Q: The target is a response regulatory domain-containing protein from rosids.

Its sequence is: MDATSAASSSSSAKGVMENEEQPHVLAVDDSLIDRKLIEKLLKNSSCKVTTAENGPRALEFLGLGDGQHSNLESRISKVNLIITDYCMPGMTGYELLKKVKESSIMKEVPVVIVSSENVPTRINKCLEEGAQMFMLKPLKQSDVKKLRCQLMS

The starting minibinder is: MLPRPERARRLARLIRRARRVGARGERFSDDEADRWLDELLEVAEDPGDVIERYGLSRYFPRQ

Here is the predicted structure of the unmutated complex.
């Protein structure tokens, strides 16, 4: 529980978890510093965060890894948002996005792509494949607020 | 938040610390990066911008 939650929250703070449950974000980035930064910024915005260092590790967490059987009633924590770097060795954020959107279970989870580069064709491809947003690094606290708003719509 | 001159001094020390790691041919461990970032968040309004502006990412490993 984030004890620093203020009365400015749109919902009143209660002991009931249903209306006060933290959004759960899966953050994927092969850069140690960028992964830790987004984790800290998200936690400062009252999110539960899981990190993954690459696309395959992210897929394993989601139950979409090779040889895994996905179970709708699985014991895996629900993920409300996936945020992934674009440029990662082995599997790009675009390829990760495609695998998430191919899943009947996970396709409804919003996916946000982040990148150090403003490349219009890359941006358009991600949006066409169903990315919720494309954002440029470095991420700011205001960007994290935008992400939080996505979780609330 | 610390007063602006003190924040600037602490920020300068954080940058020098990262550069010193690089000068030794080293990179931050996971725990060192975590602590370094916690300190950066205390003194920088926009920590991501600091990391980019001063080219500090190169002192941290990629996975």
């Amino acid at each position: 529980m984030d004890a620093t939650s203020a009365a400015s929250s749109s919902s009143s703070a209660k002991g009931v978890m249903e209306n006060e449950e933290q959004p759960h974000v899966l953050a994927v980035d092969d850069s140690l510093i960028d992964r830790k930064l987004i984790e800290k910024l998200l936690k400062n915005s009252s999110c539960k965060v899981t990190t993954a260092e690459n696309g395959p590790r992210a897929l394993e967490f989601l139950g979409l890894g090779d040889g895994q059987h996905s179970n709708l009633e699985s014991r895996i924590s629900k993920v409300n948002l996936i945020i992934t770097d674009y440029c990662m060795p082995g599997m790009t954020g675009y390829e990760l996005l495609k695998k998430v959107k191919e899943s009947s279970i996970m396709k409804e989870v919003p996916v946000v792509i982040v990148s150090s580069e403003n490349v219009p064709t890359r941006i358009n491809k991600c949006l066409e494949e169903g990315a919720q947003m494309f954002m440029l690094k470095p991420l700011k606290q205001s960007d994290v607020k935008k992400l939080r708003c996505q979780l609330m719509s | 938040m610390l007063p602006r001159p003190e924040r600037a001094r602490r920020l300068a020390r954080l940058i020098r610390r990262a550069r010193r790691v690089g000068a030794r041919g080293e990179r931050f461990s996971d725990d060192e990066a975590d602590r370094w970032l916690d300190e950066l968040l205390e003194v920088a309004e926009d920590p991501g911008d600091v990391i980019e502006r001063y080219g500090l990412s190169r002192y941290f490993p990629r996975q």

A: All structures and outcomes here are model predictions, so experiments might show something different.

Q: What happens with isoleucine in place of Ala33 and alanine in place of Leu41, both in the binder's second helix?

A: The candidate ranks worse than the start. Ile33 touches the target's Leu32 and Lys36, as alanine does, but Ala41 loses leucine's contact with target Lys40. The binder's Asp34 also loses its salt bridge to that lysine, and packing against target Leu37 falls away.

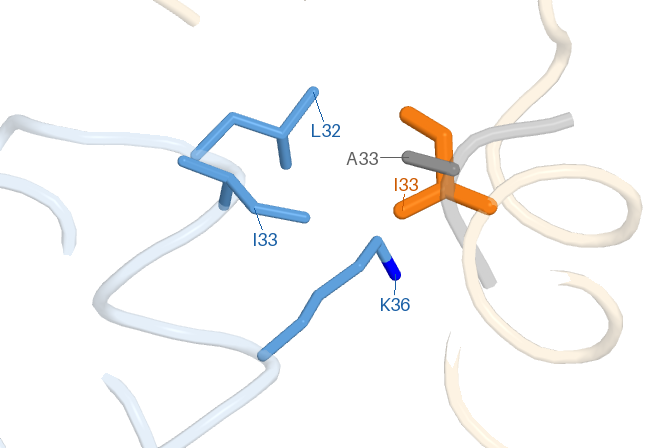
Isoleucine (orange) in place of Ala33 (gray), with target Leu32, Ile33 and Lys36 (blue). In every panel, a dashed line is a polar contact in that particular model; a bond that most other predictions lack is treated as absent in the text.

Q: And isoleucine in place of Leu37, with asparagine in place of Gly48?

A: It ranks far worse, with no reliable placement on the target. In the starting design, the binder's Leu37 nestles among target Ile33, Lys36, Leu37 and Lys40, while Gly48, in the third helix, grazes target Leu37, Pro138 and Leu139. A polar side chain may fit poorly in that hydrophobic spot, though either mutation could be responsible.

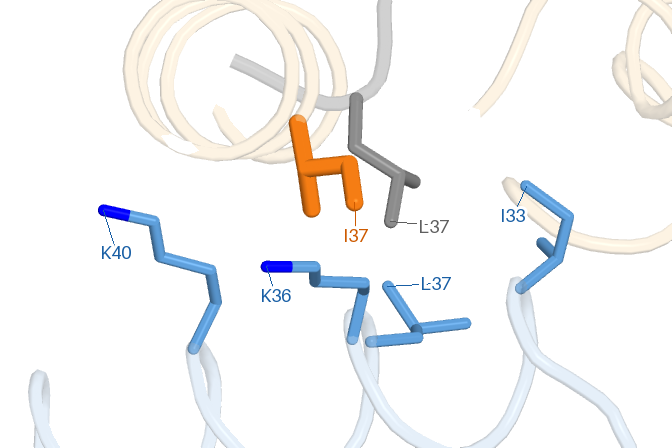
Isoleucine in place of Leu37, with target Ile33, Lys36, Leu37 and Lys40.

Q: What about alanine in place of Arg20 and glutamine in place of Glu52?

A: Predicted binding is improved, making this the best design so far, and both mutations carry forward. The contacts don't explain the gain: position 20, in the first helix, has no lasting contact with the target, and Gln52 rests on target Pro138 just as glutamate does.

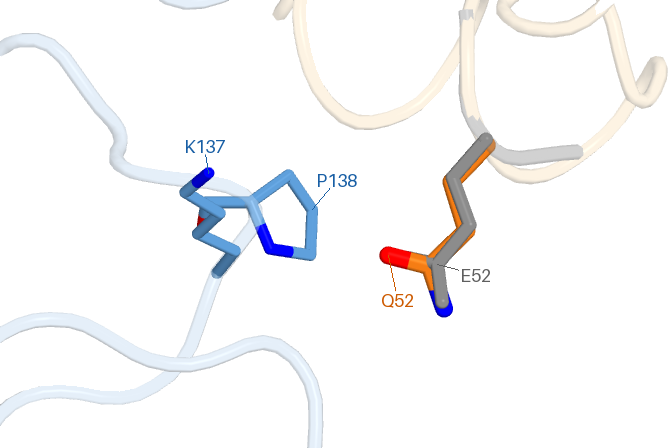
Glutamine in place of Glu52, with target Lys137 and Pro138.

Q: How does alanine in place of Asp34 fare, with arginine in place of Pro61?

A: The modelled interface deteriorates sharply. Ala34 still touches target Lys36 but cannot form aspartate's salt bridges to it and Lys40. In the binder's tail, Arg61 loses proline's packing and backbone hydrogen bond with target Leu32. Both losses plausibly matter.

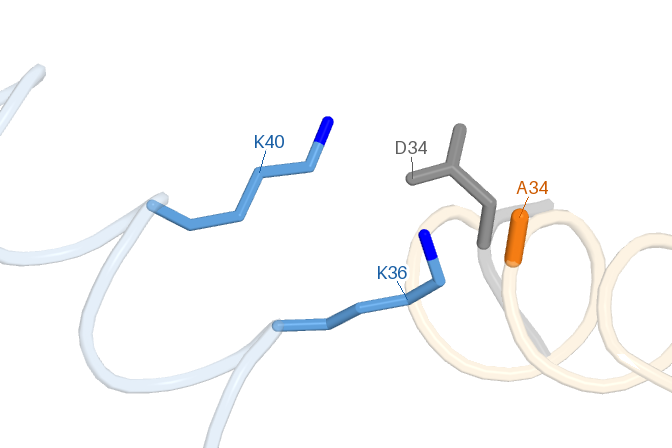
Alanine in place of Asp34, with target Lys36 and Lys40.

Q: What comes of tryptophan in place of Asp30 and phenylalanine in place of Leu37?

A: Predicted affinity decreases greatly. Trp30 trades a salt bridge with target Lys36 for packing against that lysine and Leu32. Phe37 loses contact with target Leu37, and the binder's Trp36 leaves target Ile33. The bulky rings may keep the second helix from seating well.

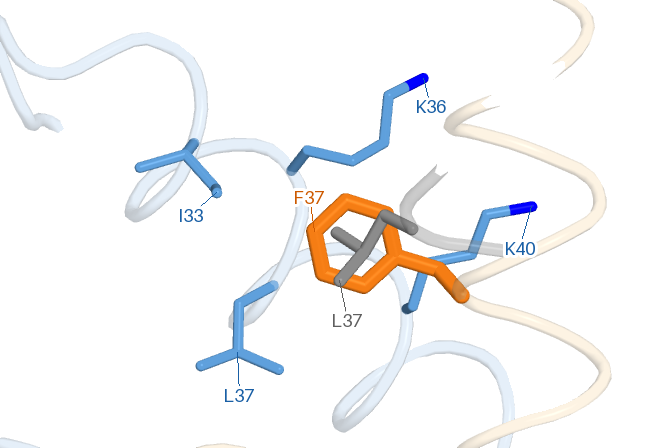
Phenylalanine in place of Leu37, with target Ile33, Lys36, Leu37 and Lys40.

Q: And isoleucine in place of Leu37, now with glutamine in place of Asp46?

A: Predicted binding is essentially unchanged, so neither is kept. Ile37 retains leucine's partners. Gln46, in a loop, hydrogen-bonds to the backbone of target Gln141, and the binder's Asp49 gains a salt bridge to target Lys140, while its Trp36 leaves target Ile33. Isoleucine seems tolerable here, which suggests that Asn48 is the greater problem in the earlier pairing.

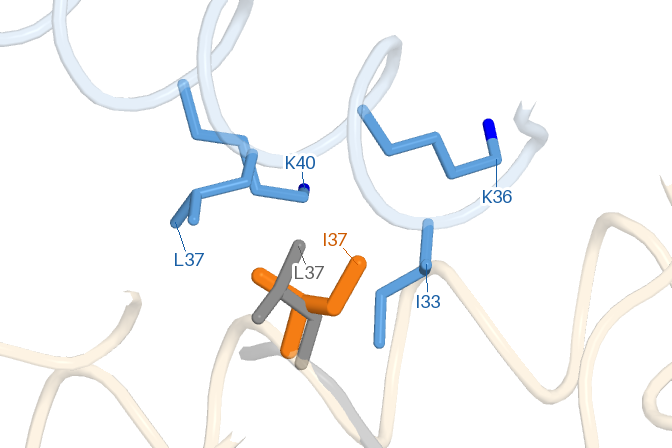
Isoleucine in place of Leu37, with target Ile33, Lys36, Leu37 and Lys40.

Q: What about aspartate in place of Ile51 and lysine in place of Arg62?

A: This candidate ranks far worse, and its bound position is uncertain. In the best design so far, Arg62 forms salt bridges with target Asp30 and Asp85, which lysine's smaller charged group may struggle to span. Ile51 lies near target Ile33 and Leu37, probably poor company for a charge.

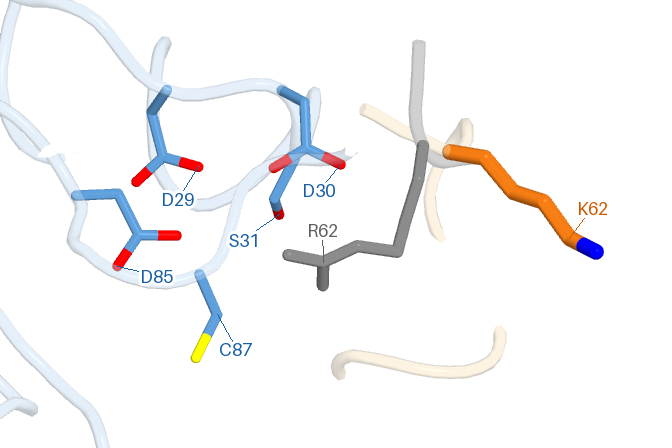
Lysine in place of Arg62, laid onto the earlier design's pose, with target Asp30, Ser31 and Asp85.

Q: How about tyrosine in place of Leu37 and alanine in place of Pro47?

A: Predicted binding is greatly reduced, and no dependable arrangement emerges. Both original residues lean on the target's Leu37. Tyrosine may crowd that patch, while alanine offers less surface and loses proline's rigidity at the start of the third helix.

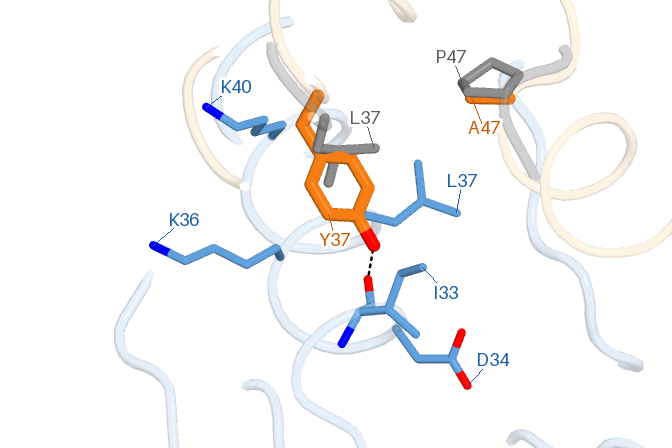
Tyrosine in place of Leu37 and alanine in place of Pro47, with target Ile33, Lys36, Leu37 and Lys40.

Q: What happens with alanine in place of Leu41 and aspartate in place of Gln63?

A: The modelled interface deteriorates badly. Ala41 again loses target Lys40. At the binder's tip, Asp63 hydrogen-bonds to the backbone of target Ser31 and Leu32, but gives up the backbone bond with target Asp30 and the contact with Glu53. A negative charge may be unwelcome near those acidic residues.

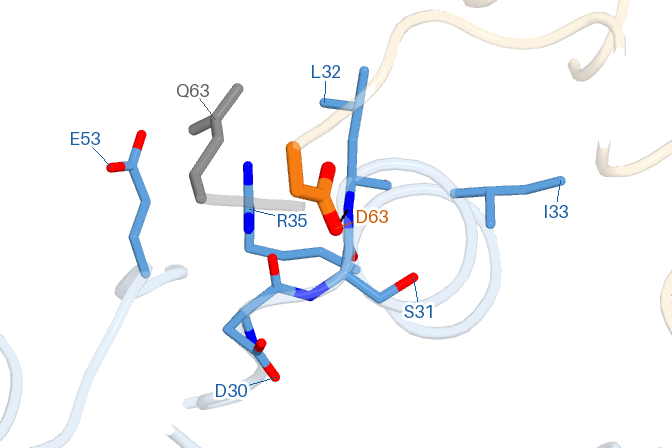
Aspartate in place of Gln63, with target Asp30, Ser31, Leu32 and Glu53.

Q: And alanine in place of Leu41, with tryptophan in place of Phe60?

A: It ranks far worse. Trp60 still meets target Ile33, but Ala41 disengages, and packing against target Leu37 and Lys140 is lost. Each candidate carrying Ala41 falls behind, suggesting that leucine's reach matters, although that mutation never appears alone.

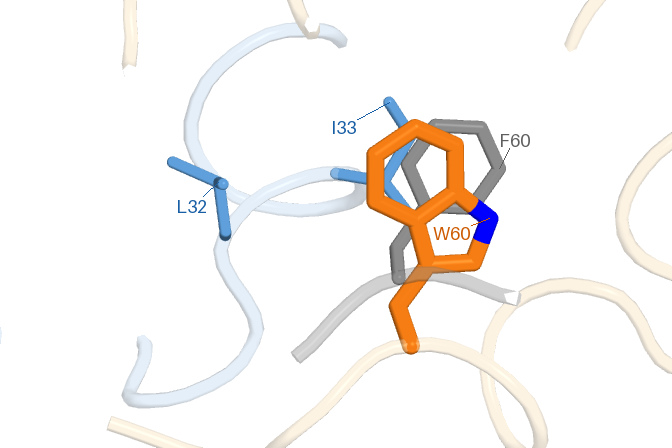
Tryptophan in place of Phe60, with target Leu32 and Ile33.

Q: What comes of tryptophan in place of Ala33 and leucine in place of Phe60?

A: Predicted affinity decreases steeply. Leu60 keeps contact with target Ile33, but Trp33 loses target Leu32. The binder shifts, gaining contacts with target Gln141 while its Asp34 separates from target Lys36. Tryptophan may be too large for alanine's space.

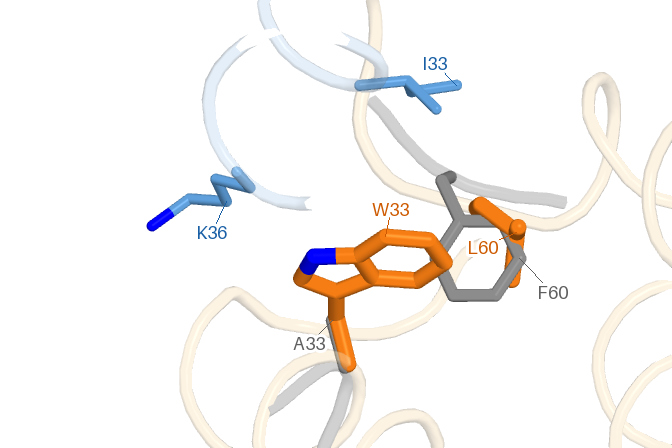
Tryptophan in place of Ala33 and leucine in place of Phe60, with the old binder laid onto the new pose beside target Ile33 and Lys36.

Q: What about threonine in place of Asp46 and serine in place of Gln52?

A: Predicted binding is much reduced. Thr46 lets go of target Lys140, Ser52 loses target Pro138, and the binder's Arg62 loses its salt bridge to target Asp30. Serine is probably too short, and branched, uncharged threonine may be poorly shaped to meet the lysine.

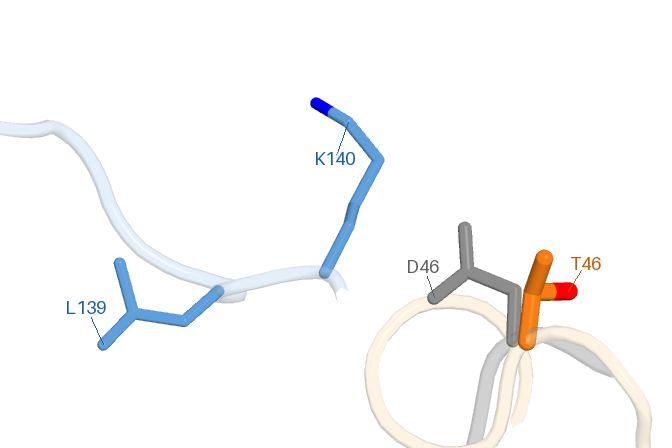
Threonine in place of Asp46, with target Leu139 and Lys140.

Q: How does tryptophan in place of Leu37 fare, with arginine in place of Gln63?

A: The candidate ranks far worse. Trp37 keeps leucine's partners, but the binder moves and its Ala33 comes off target Leu32 and Lys36. Arg63 loses target Asp30 and Glu53, only brushing Leu32. As with phenylalanine and tyrosine, a ring at position 37 may be too bulky.

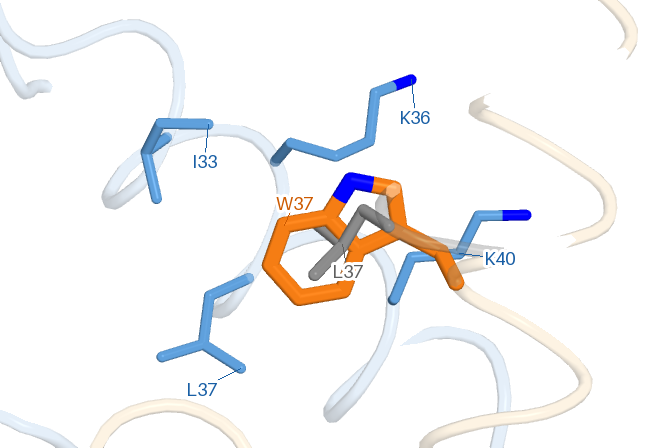
Tryptophan in place of Leu37, with target Ile33, Lys36, Leu37 and Lys40.

Q: And valine in place of Arg35, with glutamate in place of Asp46?

A: The modelled interface improves, and both mutations join the best design so far. Position 35, in the second helix, makes no persistent target contact either way. The longer Glu46 keeps target Lys140 and reaches Gln141, hydrogen-bonding to its backbone. The binder's Glu45 adds a backbone hydrogen bond to that glutamine, and its Asp49 forms a salt bridge with the lysine. The Gln46 candidate makes some of these contacts without a gain, so keeping the negative charge, or removing Arg35, may also matter.

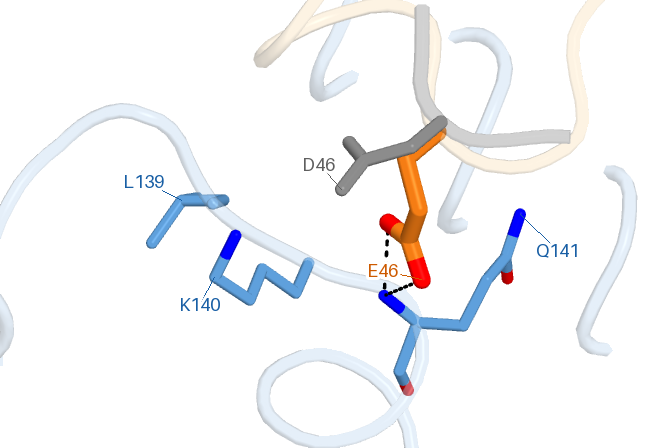
Glutamate in place of Asp46, with target Leu139, Lys140 and Gln141.

Q: What happens with lysine in place of Asp30 and arginine in place of Gln63?

A: It ranks about the same, and neither carries forward. Lys30 gives up the salt bridge to target Lys36 and lies against Leu32. Arg63 exchanges glutamine's contacts for a backbone hydrogen bond to target Arg35, and the binder's Arg62 gains one with target Leu32. These gains may offset packing lost at the binder's Ala33 and Trp36.

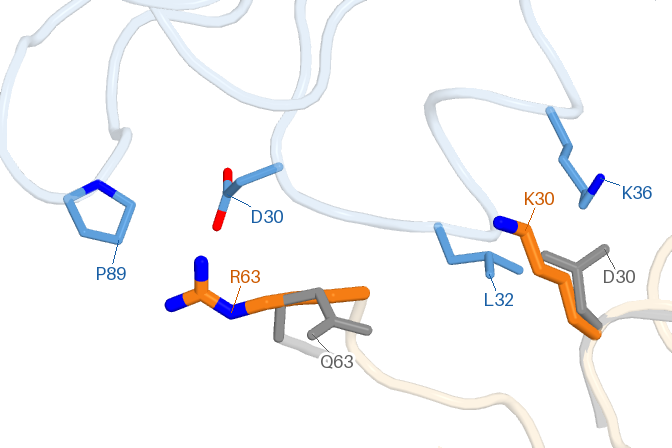
Arginine in place of Gln63 and lysine in place of Asp30, with the old binder laid onto the new pose beside target Asp30, Leu32 and Lys36.

Q: What about tyrosine in place of Pro47 and alanine in place of Asp49?

A: Predicted affinity decreases sharply. Tyr47 spreads across target Leu37, Leu41 and Leu139 and hydrogen-bonds to the backbone of Leu139. However, Ala49 loses the salt bridge to target Lys140, and the binder's Glu45 loses its bond to target Gln141. The extra packing apparently cannot make up for the missing charge, a disturbed loop, or both.

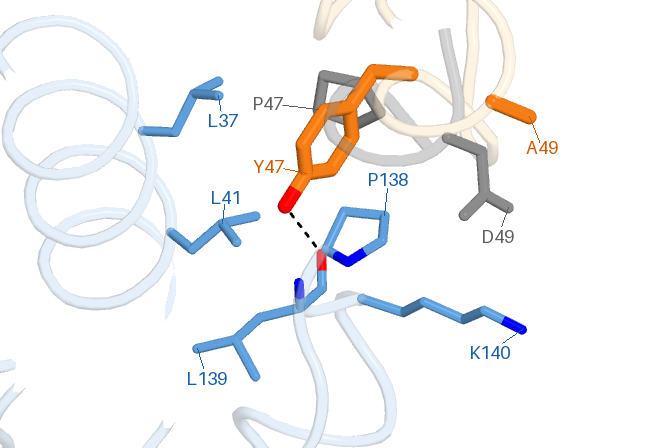
Tyrosine in place of Pro47 and alanine in place of Asp49, with target Leu37, Leu41, Leu139 and Lys140.

Q: Which design is best overall?

A: The one with alanine in place of Arg20, valine in place of Arg35, glutamate in place of Asp46 and glutamine in place of Glu52. It ranks far better than the start, and its interface is predicted with confidence.

Its sequence is: MLPRPERARRLARLIRRARAVGARGERFSDDEADVWLDELLEVAEEPGDVIQRYGLSRYFPRQ

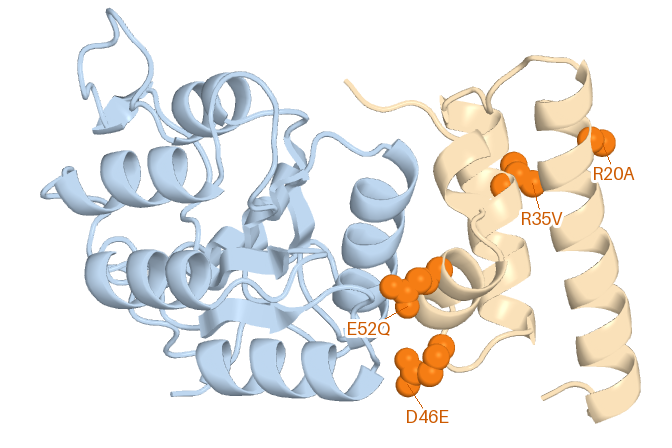
The final complex, with the target pale blue, the binder pale orange and the mutated side chains as orange spheres.

Q: What does this target want from a binder?

A: The predictions favor a hydrophobic center edged with complementary charges, although paired mutations make each position's preference an inference. The binder's Trp36, Leu37, Pro47 and Phe60 cover the target's Ile33 and Leu37. Position 37 suits a medium aliphatic side chain, flanked by a small residue at 33 and leucine at 41.

Around that center, the binder's acidic Asp34 and Asp38 meet the patch formed by target Lys36 and Lys40, while its Glu46 and Asp49 engage the target loop bearing Lys140 and Gln141. Gln52 is long enough to reach target Pro138. In the tail, Pro61 holds target Leu32, and Arg62 pairs with target Asp30 and Asp85. Binder positions 30 and 63 allow some variation.

The predictions disfavor candidates with aromatic rings at 33 or 37, polar substitutions at 48 or 51, a replacement for either interface proline, or alanine at 34, 41 or 49. Filling more space is no sure gain when existing packing and salt bridges are lost.